# Changes to a minibinder for a peptidase M24 domain-containing protein

The target is a peptidase M24 domain-containing protein from Pseudomonadota, possibly a single domain of it.

Target sequence: MKGRRGPDMAACAAAAKTLFDRVEAHWRDTRCSGVALYDFAHAEAKALGWQLNLDIKGHRVSDFPHAIYRAGDLGDYLERPNGGLWILEIQIAHPHKPYGAFYEDLLV

Starting binder sequence: MSERLKKIVKMVEKIMKFAGKSVSPIPVVREGHGILAVFLFDEVSEEDREEKIMEIAEKIYEVIYQ

This is the structural model for those sequences.
């Protein structure tokens, strides 16, 4: 099937990367908290016409400390996430069609 | 099961919960430091759900770590 009208899977993949880049720039430029960063991601996903998965909110780079210290998700972190320590995760889906995309990378 | 794989399993579970459906195997690639995946949402029976989660998670693990 050729479902190329409106957003399609290739456009979805491109949107995930675009959203990642915008969120990364926001992090770099504003020095906001992890919570504020994912609030921005949510608003930007809507503006681009995609739904952001609110359960996928990034994580600390694994180094094997346990969650005793509330290492938690990036999107629940109340302070500015320092570069080199956090993975930004962006997962989106089309509002109505059966596809989505995921992009993640280290914030540096 | 390794801690790395456990994290990926949790990620796949969250994606499938968000979709309300399974996700089909689709290219997972490394682009520089980043990981890109594209998902087609599809039906899965409840009895196959755990097996499907593990299948997808293992494919993602291979791209990231192997």
């Amino acid at each position: 099937m050729k479902g190329r009208r409106g957003p399609d899977m290739a456009a979805c993949a491109a949107a995930a990367k675009t959203l990642f880049d915008r969120v990364e720039a926001h992090w770099r430029d504003t020095r906001c908290s992890g919570v504020a960063l994912y609030d921005f991601a949510h608003a930007e996903a809507k503006a681009l016409g995609w739904q952001l998965n609110l359960d996928i909110k990034g994580h600390r780079v694994s180094d094997f400390p346990h969650a005793i210290y509330r290492a938690g998700d990036l999107g629940d972190y109340l302070e500015r996430p320092n570069g080199g320590l956090w993975i930004l995760e962006i997962q989106i889906a089309h509002p109505h069609k059966p596809y989505g995309a995921f992009y993640e990378d280290l914030l540096v | 099961m390794s801690e790395r794989l456990k994290k990926i399993v949790k990620m796949v579970e969250k994606i499938m919960k968000f979709a309300g459906k399974s996700v089909s195997p689709i290219p997972v690639v490394r682009e520089g430091h980043g990981i890109l995946a594209v998902f087609l949402f599809d039906e899965v029976s409840e009895e196959d759900r755990e097996e499907k989660i593990m299948e997808i998670a293992e494919k993602i693990y291979e791209v990231i770590y192997q």

All structures and binding effects described here were inferred by computation, and none was observed experimentally.

## Phe41Glu

The first candidate carried Phe41Glu, and predicted affinity fell sharply. In the starting binder, Phe41 of the second strand rested against the target's Ala93, Pro98 and Tyr99 and made a backbone hydrogen bond with Pro98. With glutamate, the complex could not be modelled reliably. A charged side chain is probably a poor substitute for a ring on this largely nonpolar patch. The starting design remained the incumbent, the best so far.

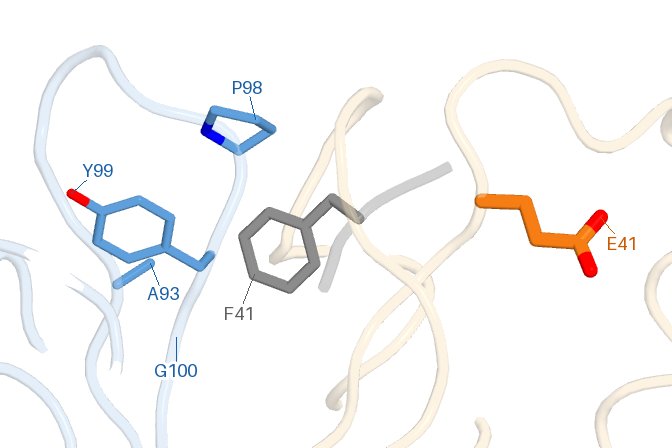
Phe41Glu laid onto the earlier pose near target Ala93, Pro98, Tyr99 and Gly100, with the old side chain gray, the new one orange and target residues blue. Each close-up shows one of several predicted models, with close polar atoms joined by dashes; only those that persist from model to model count as bonds in the text.

## Lys7Arg

Lys7Arg, in the binder's first helix, was predicted to be helpful. Lysine had only grazed the target's Ser62, whereas arginine lay against target His59, hydrogen-bonded to it and formed a salt bridge with Glu89. Its broad guanidinium group can engage several partners at once, which may explain the gain. This candidate became the incumbent.

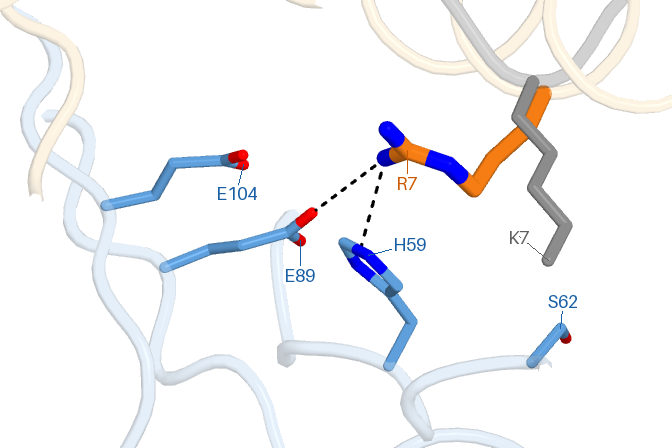
Lys7Arg with target His59, Ser62, Glu89 and Glu104.

## Arg7Asp and Glu31Thr

When Arg7Asp was combined with the loop change Glu31Thr, predicted affinity fell steeply. Asp7 lost the contacts with target His59 and Glu89, while Thr31 made a hydrogen bond to target Tyr103, which Glu31 had only brushed. A short acidic side chain near Glu89 is a plausible culprit, but the two effects could not be separated. Neither change was kept.

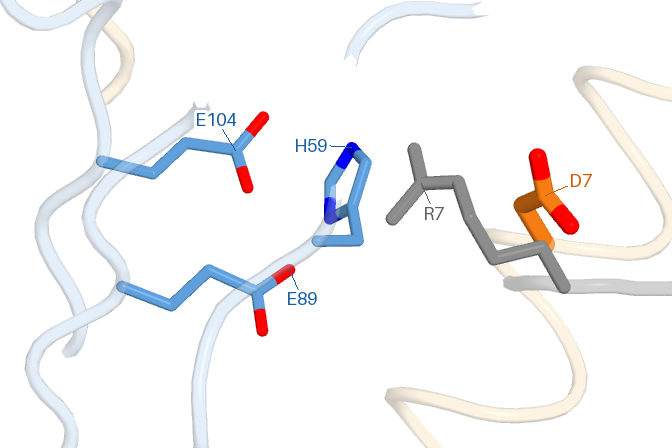
Arg7Asp with target His59, Glu89 and Glu104.

## Ala37Ser

Ala37Ser was predicted to be harmful. Both residues made the same backbone hydrogen bond from the binder's second strand to target Phe102, so the hydroxyl added no interaction with the target. It may have cost water contacts without replacing them, although the interface offered no clear explanation. Alanine stayed.

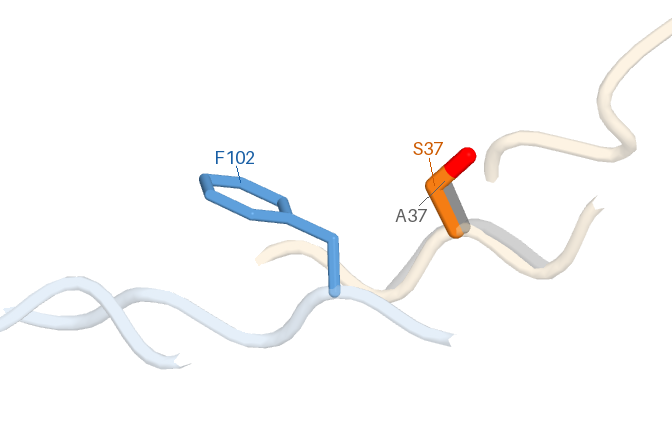
Ala37Ser beside target Phe102.

## Pro25Asp

Predicted affinity held about level with Pro25Asp, in the binder's first strand. Neither residue had a lasting contact with the target. Elsewhere, binder Phe39 gained packing on target Ala101 and Phe102, while binder Arg7 lost its hydrogen bond and salt bridge, shifts that may have offset each other. The incumbent was retained.

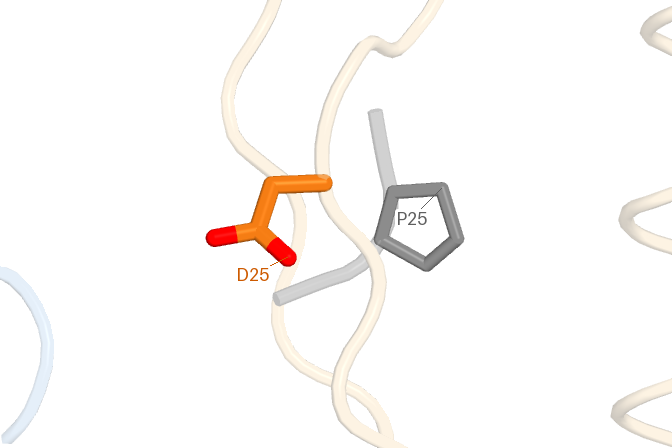
Pro25Asp, with no target residue close enough to be drawn.

## Ile35Lys

With Ile35Lys, in the second strand, predicted affinity fell a long way. Lysine preserved isoleucine's packing and backbone hydrogen bond with target Glu104 and added a salt bridge to it, but binder Arg7 lost its hydrogen bond to target His59. The new ion pair evidently did not compensate, perhaps because this position needs nonpolar bulk more than a complementary charge. The change was dropped.

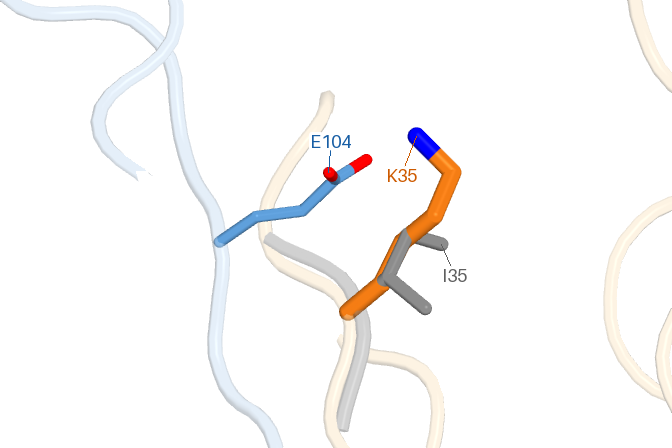
Ile35Lys beside target Glu104.

## Met11Phe

The first-helix change Met11Phe was predicted to be harmful. Methionine had packed against target Phe102, and phenylalanine reached Ile56 as well. Binder Lys17 gained a salt bridge with target Asp55, but binder Arg7 lost its own with Glu89. The rigid ring may have been too bulky to fit without shifting the helix. Met11 was kept.

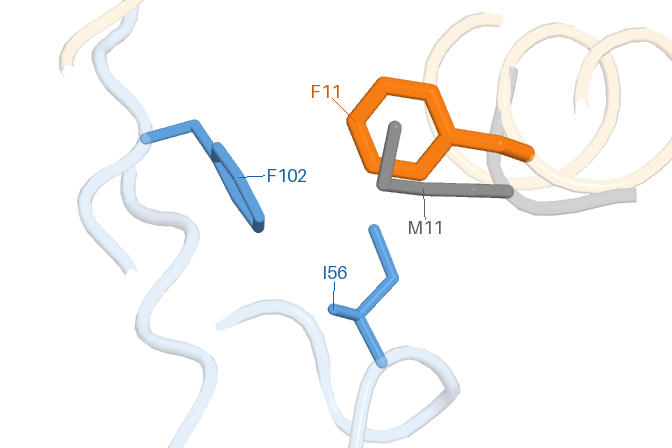
Met11Phe with target Ile56 and Phe102.

## Met11Leu

At the same position, Met11Leu was predicted to be harmless, though no improvement. Leucine also touched target Ile56 and Phe102, and Arg7 of the binder kept its salt bridge. The site thus seemed to accept a medium-sized aliphatic group more readily than a ring, without rewarding the extra contact. The incumbent stood.

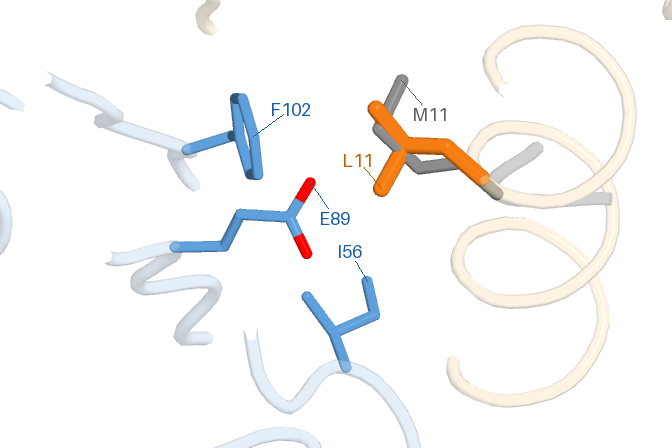
Met11Leu with target Ile56, Glu89 and Phe102.

## Ile15Leu

Predicted affinity fell with Ile15Leu, one helical turn further along. Both isomers packed against target Gln91. Binder Lys17 gained a salt bridge with target Asp55 and binder Phe18 reached Ile92, while binder Phe41 lost touch with Gly100. These shifts did not clearly account for the loss, though branching close to the backbone may fit this site better. Leucine was not adopted.

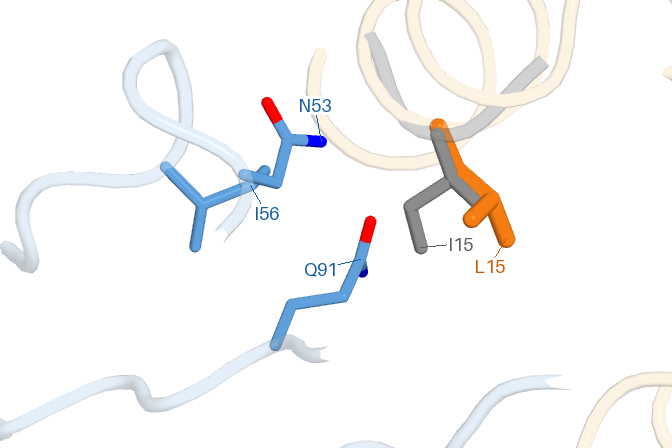
Ile15Leu with target Asn53, Ile56 and Gln91.

## Ile15Thr and Ile35Phe

The next candidate paired Ile15Thr with Ile35Phe, and predicted affinity rose. Threonine, branched like isoleucine, still packed against target Gln91 and added a hydrogen bond to it. Phe35 kept the contacts with target Glu104 and extended to Phe102, bringing two aromatic side chains together.

Elsewhere, binder Lys17 paired with target Asp55, binder Phe18 reached Ile92, and binder His33 made a backbone hydrogen bond to Asp105. This comparison alone could not divide the credit between the changes. Both passed into the new incumbent.

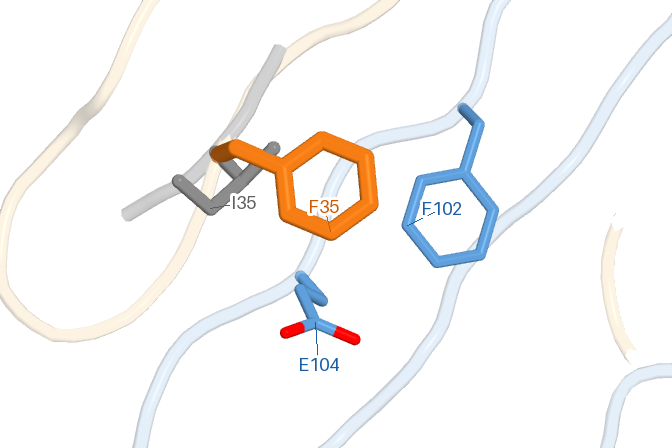
Ile35Phe with target Phe102 and Glu104.

## Ser45Asn

Ser45Asn, in a binder loop, was predicted to be helpful. Neither side chain made a persistent contact with the target, and the only new interaction was a hydrogen bond from binder Glu31 to target Tyr103. An effect on the loop's conformation is possible, but the contacts left the cause unclear. This candidate became the incumbent.

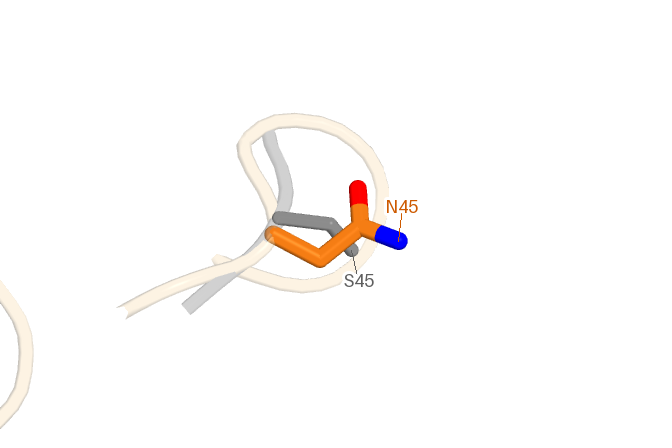
Ser45Asn, with no target residue near enough to be drawn.

## Pro25Asp with Thr15, Phe35 and Asn45 in place

On the updated incumbent, Pro25Asp lowered predicted affinity. Position 25 again had no steady partner on the target. Binder Phe39 gained packing on target Gln91, Gly100 and Ala101, while binder Phe41 lost Gly100. Removing proline's backbone restraint may have let the strands settle differently. A change that had been neutral in one sequence was unfavorable in another, and Pro25 stayed.

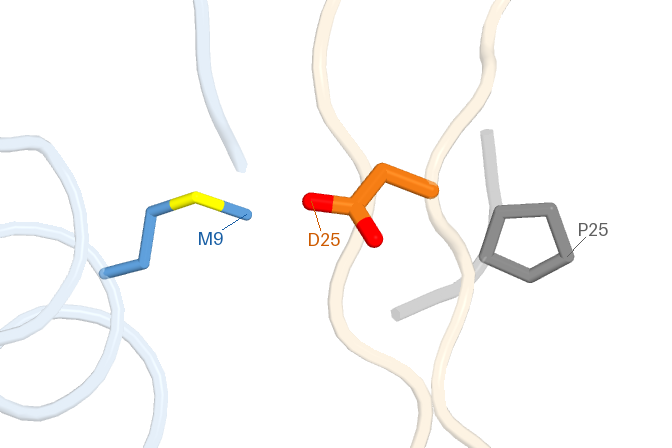
Pro25Asp near target Met9, with the old binder laid onto the new pose.

## Pro25Asp and Leu36Thr

Together, Pro25Asp and Leu36Thr were predicted to be harmful. Asp25 still made no lasting target contact. Leu36, in the second strand, had packed against target Ala13 and Tyr103; threonine kept Tyr103 and hydrogen-bonded to the backbone of Phe102, but no longer reached Ala13. Binder Glu31 also lost a salt bridge with the target's Lys17. Since Pro25Asp had been unfavorable alone, the loss could not be assigned to threonine. Neither change was carried forward.

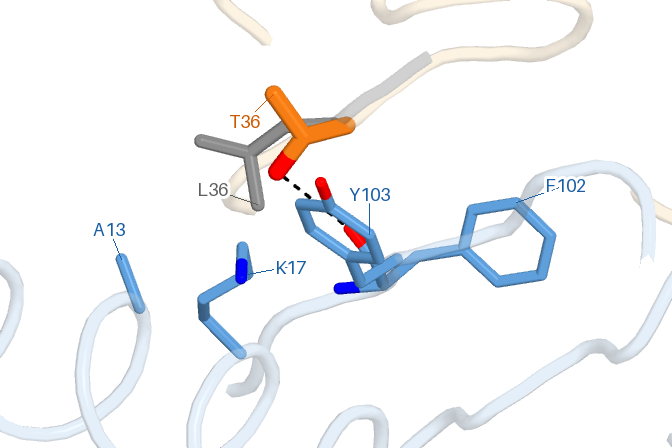
Leu36Thr with target Ala13, Lys17, Phe102 and Tyr103.

## Phe35Ile

Reverting position 35 with Phe35Ile made predicted affinity fall sharply. Isoleucine held on to target Glu104 but did not reach Phe102. In the neighboring binder loop, Glu31 lost its bonds to target Lys17 and Tyr103, and the backbone hydrogen bond to target Asp105 passed from His33 to Gly34.

With Thr15 and Asn45 unchanged, this candidate isolated the value of Phe35, whose ring probably both covered Phe102 and helped position the loop. The incumbent kept it.

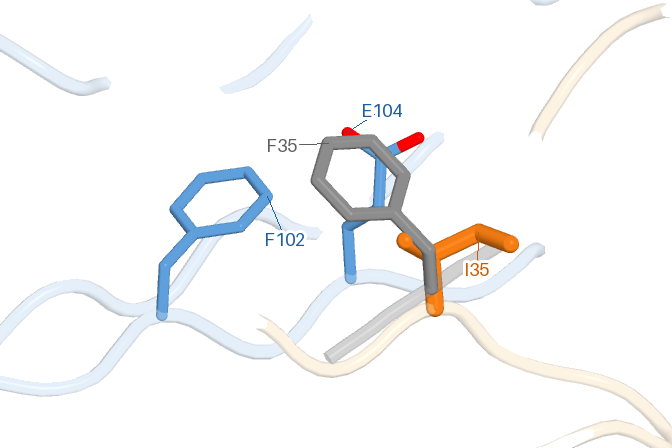
Phe35Ile with target Phe102 and Glu104.

## Glu3Lys and Ala19Thr

Two first-helix changes, Glu3Lys and Ala19Thr, were jointly predicted to be harmless. Neither position engaged the target steadily before or after. Binder Phe18 lost packing on target Gln91 and Ile92, while binder Phe39 and Leu40 gained Gly100 and Pro98, respectively. With no net benefit, the pair was set aside.

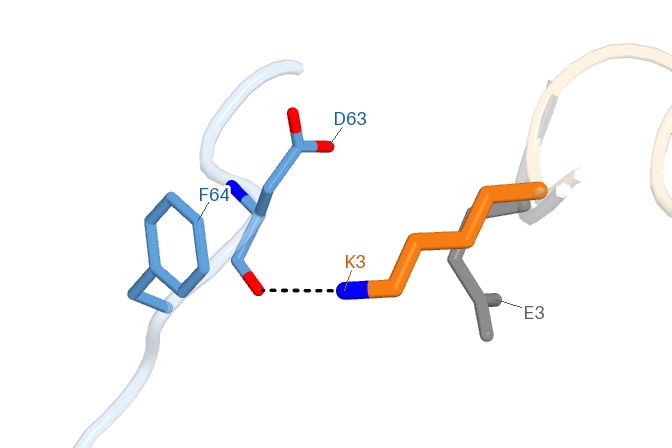
Glu3Lys near target Asp63 and Phe64.

## Leu36Thr

On its own, Leu36Thr was predicted to be very harmful. Threonine again exchanged packing on target Ala13 for a hydrogen bond to the backbone of Phe102, and binder Glu31 again lost its salt bridge with target Lys17. Leucine's longer nonpolar side chain probably filled the space between the target's helix and strand in a way that a hydroxyl could not replace. The loss was larger than with Asp25 also present, so the two effects did not simply add. Leu36 was retained.

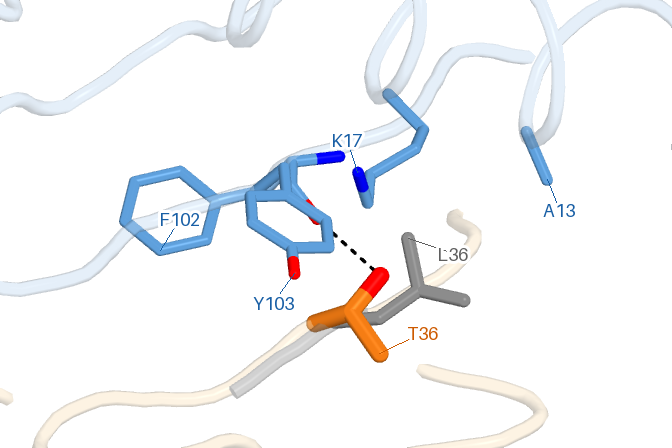
Leu36Thr with target Ala13, Lys17, Phe102 and Tyr103.

## What the target wants from a binder

The best design carried Lys7Arg, Ile15Thr, Ile35Phe and Ser45Asn. Its interface was modelled with confidence, and its predicted affinity was far above that of the starting binder.

Final binder sequence: MSERLKRIVKMVEKTMKFAGKSVSPIPVVREGHGFLAVFLFDEVNEEDREEKIMEIAEKIYEVIYQ

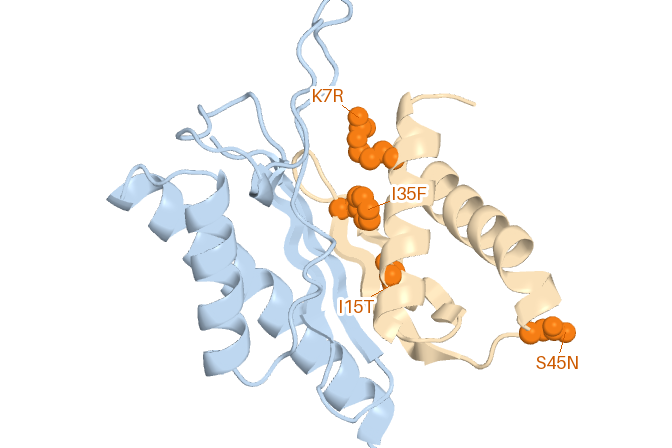
The whole final complex, with the target pale blue, the binder pale orange and side chains that differ from the start shown as orange spheres.

The predictions favor a binder strand that pairs with the target's backbone, joining binder positions 35, 37, 39 and 41 to target Glu104, Phe102, Gly100 and Pro98. Along it they favor nonpolar side chains: phenylalanine at 35 against target Phe102, leucine at 36 against Ala13 and Tyr103, alanine at 37, and phenylalanine at 41 against Ala93, Pro98 and Tyr99.

On the binder's helix, they favor arginine at 7 beside target His59, although its hydrogen bond and salt bridge were absent from the final model. Position 11 suits methionine or leucine. Threonine at 15 offers a hydrogen bond to target Gln91, but its benefit was never isolated. Binder Lys14 and Phe18 contact the target loop around Asn53, with Phe18 also reaching Gln91 to Ala93; neither was varied. Away from direct contact, Pro25 and Asn45 are preferred for less certain reasons.

The predictions weigh against phenylalanine at 11, leucine at 15 and, above all, polar or charged replacements for the strand's nonpolar side chains, even where these add a hydrogen bond or salt bridge.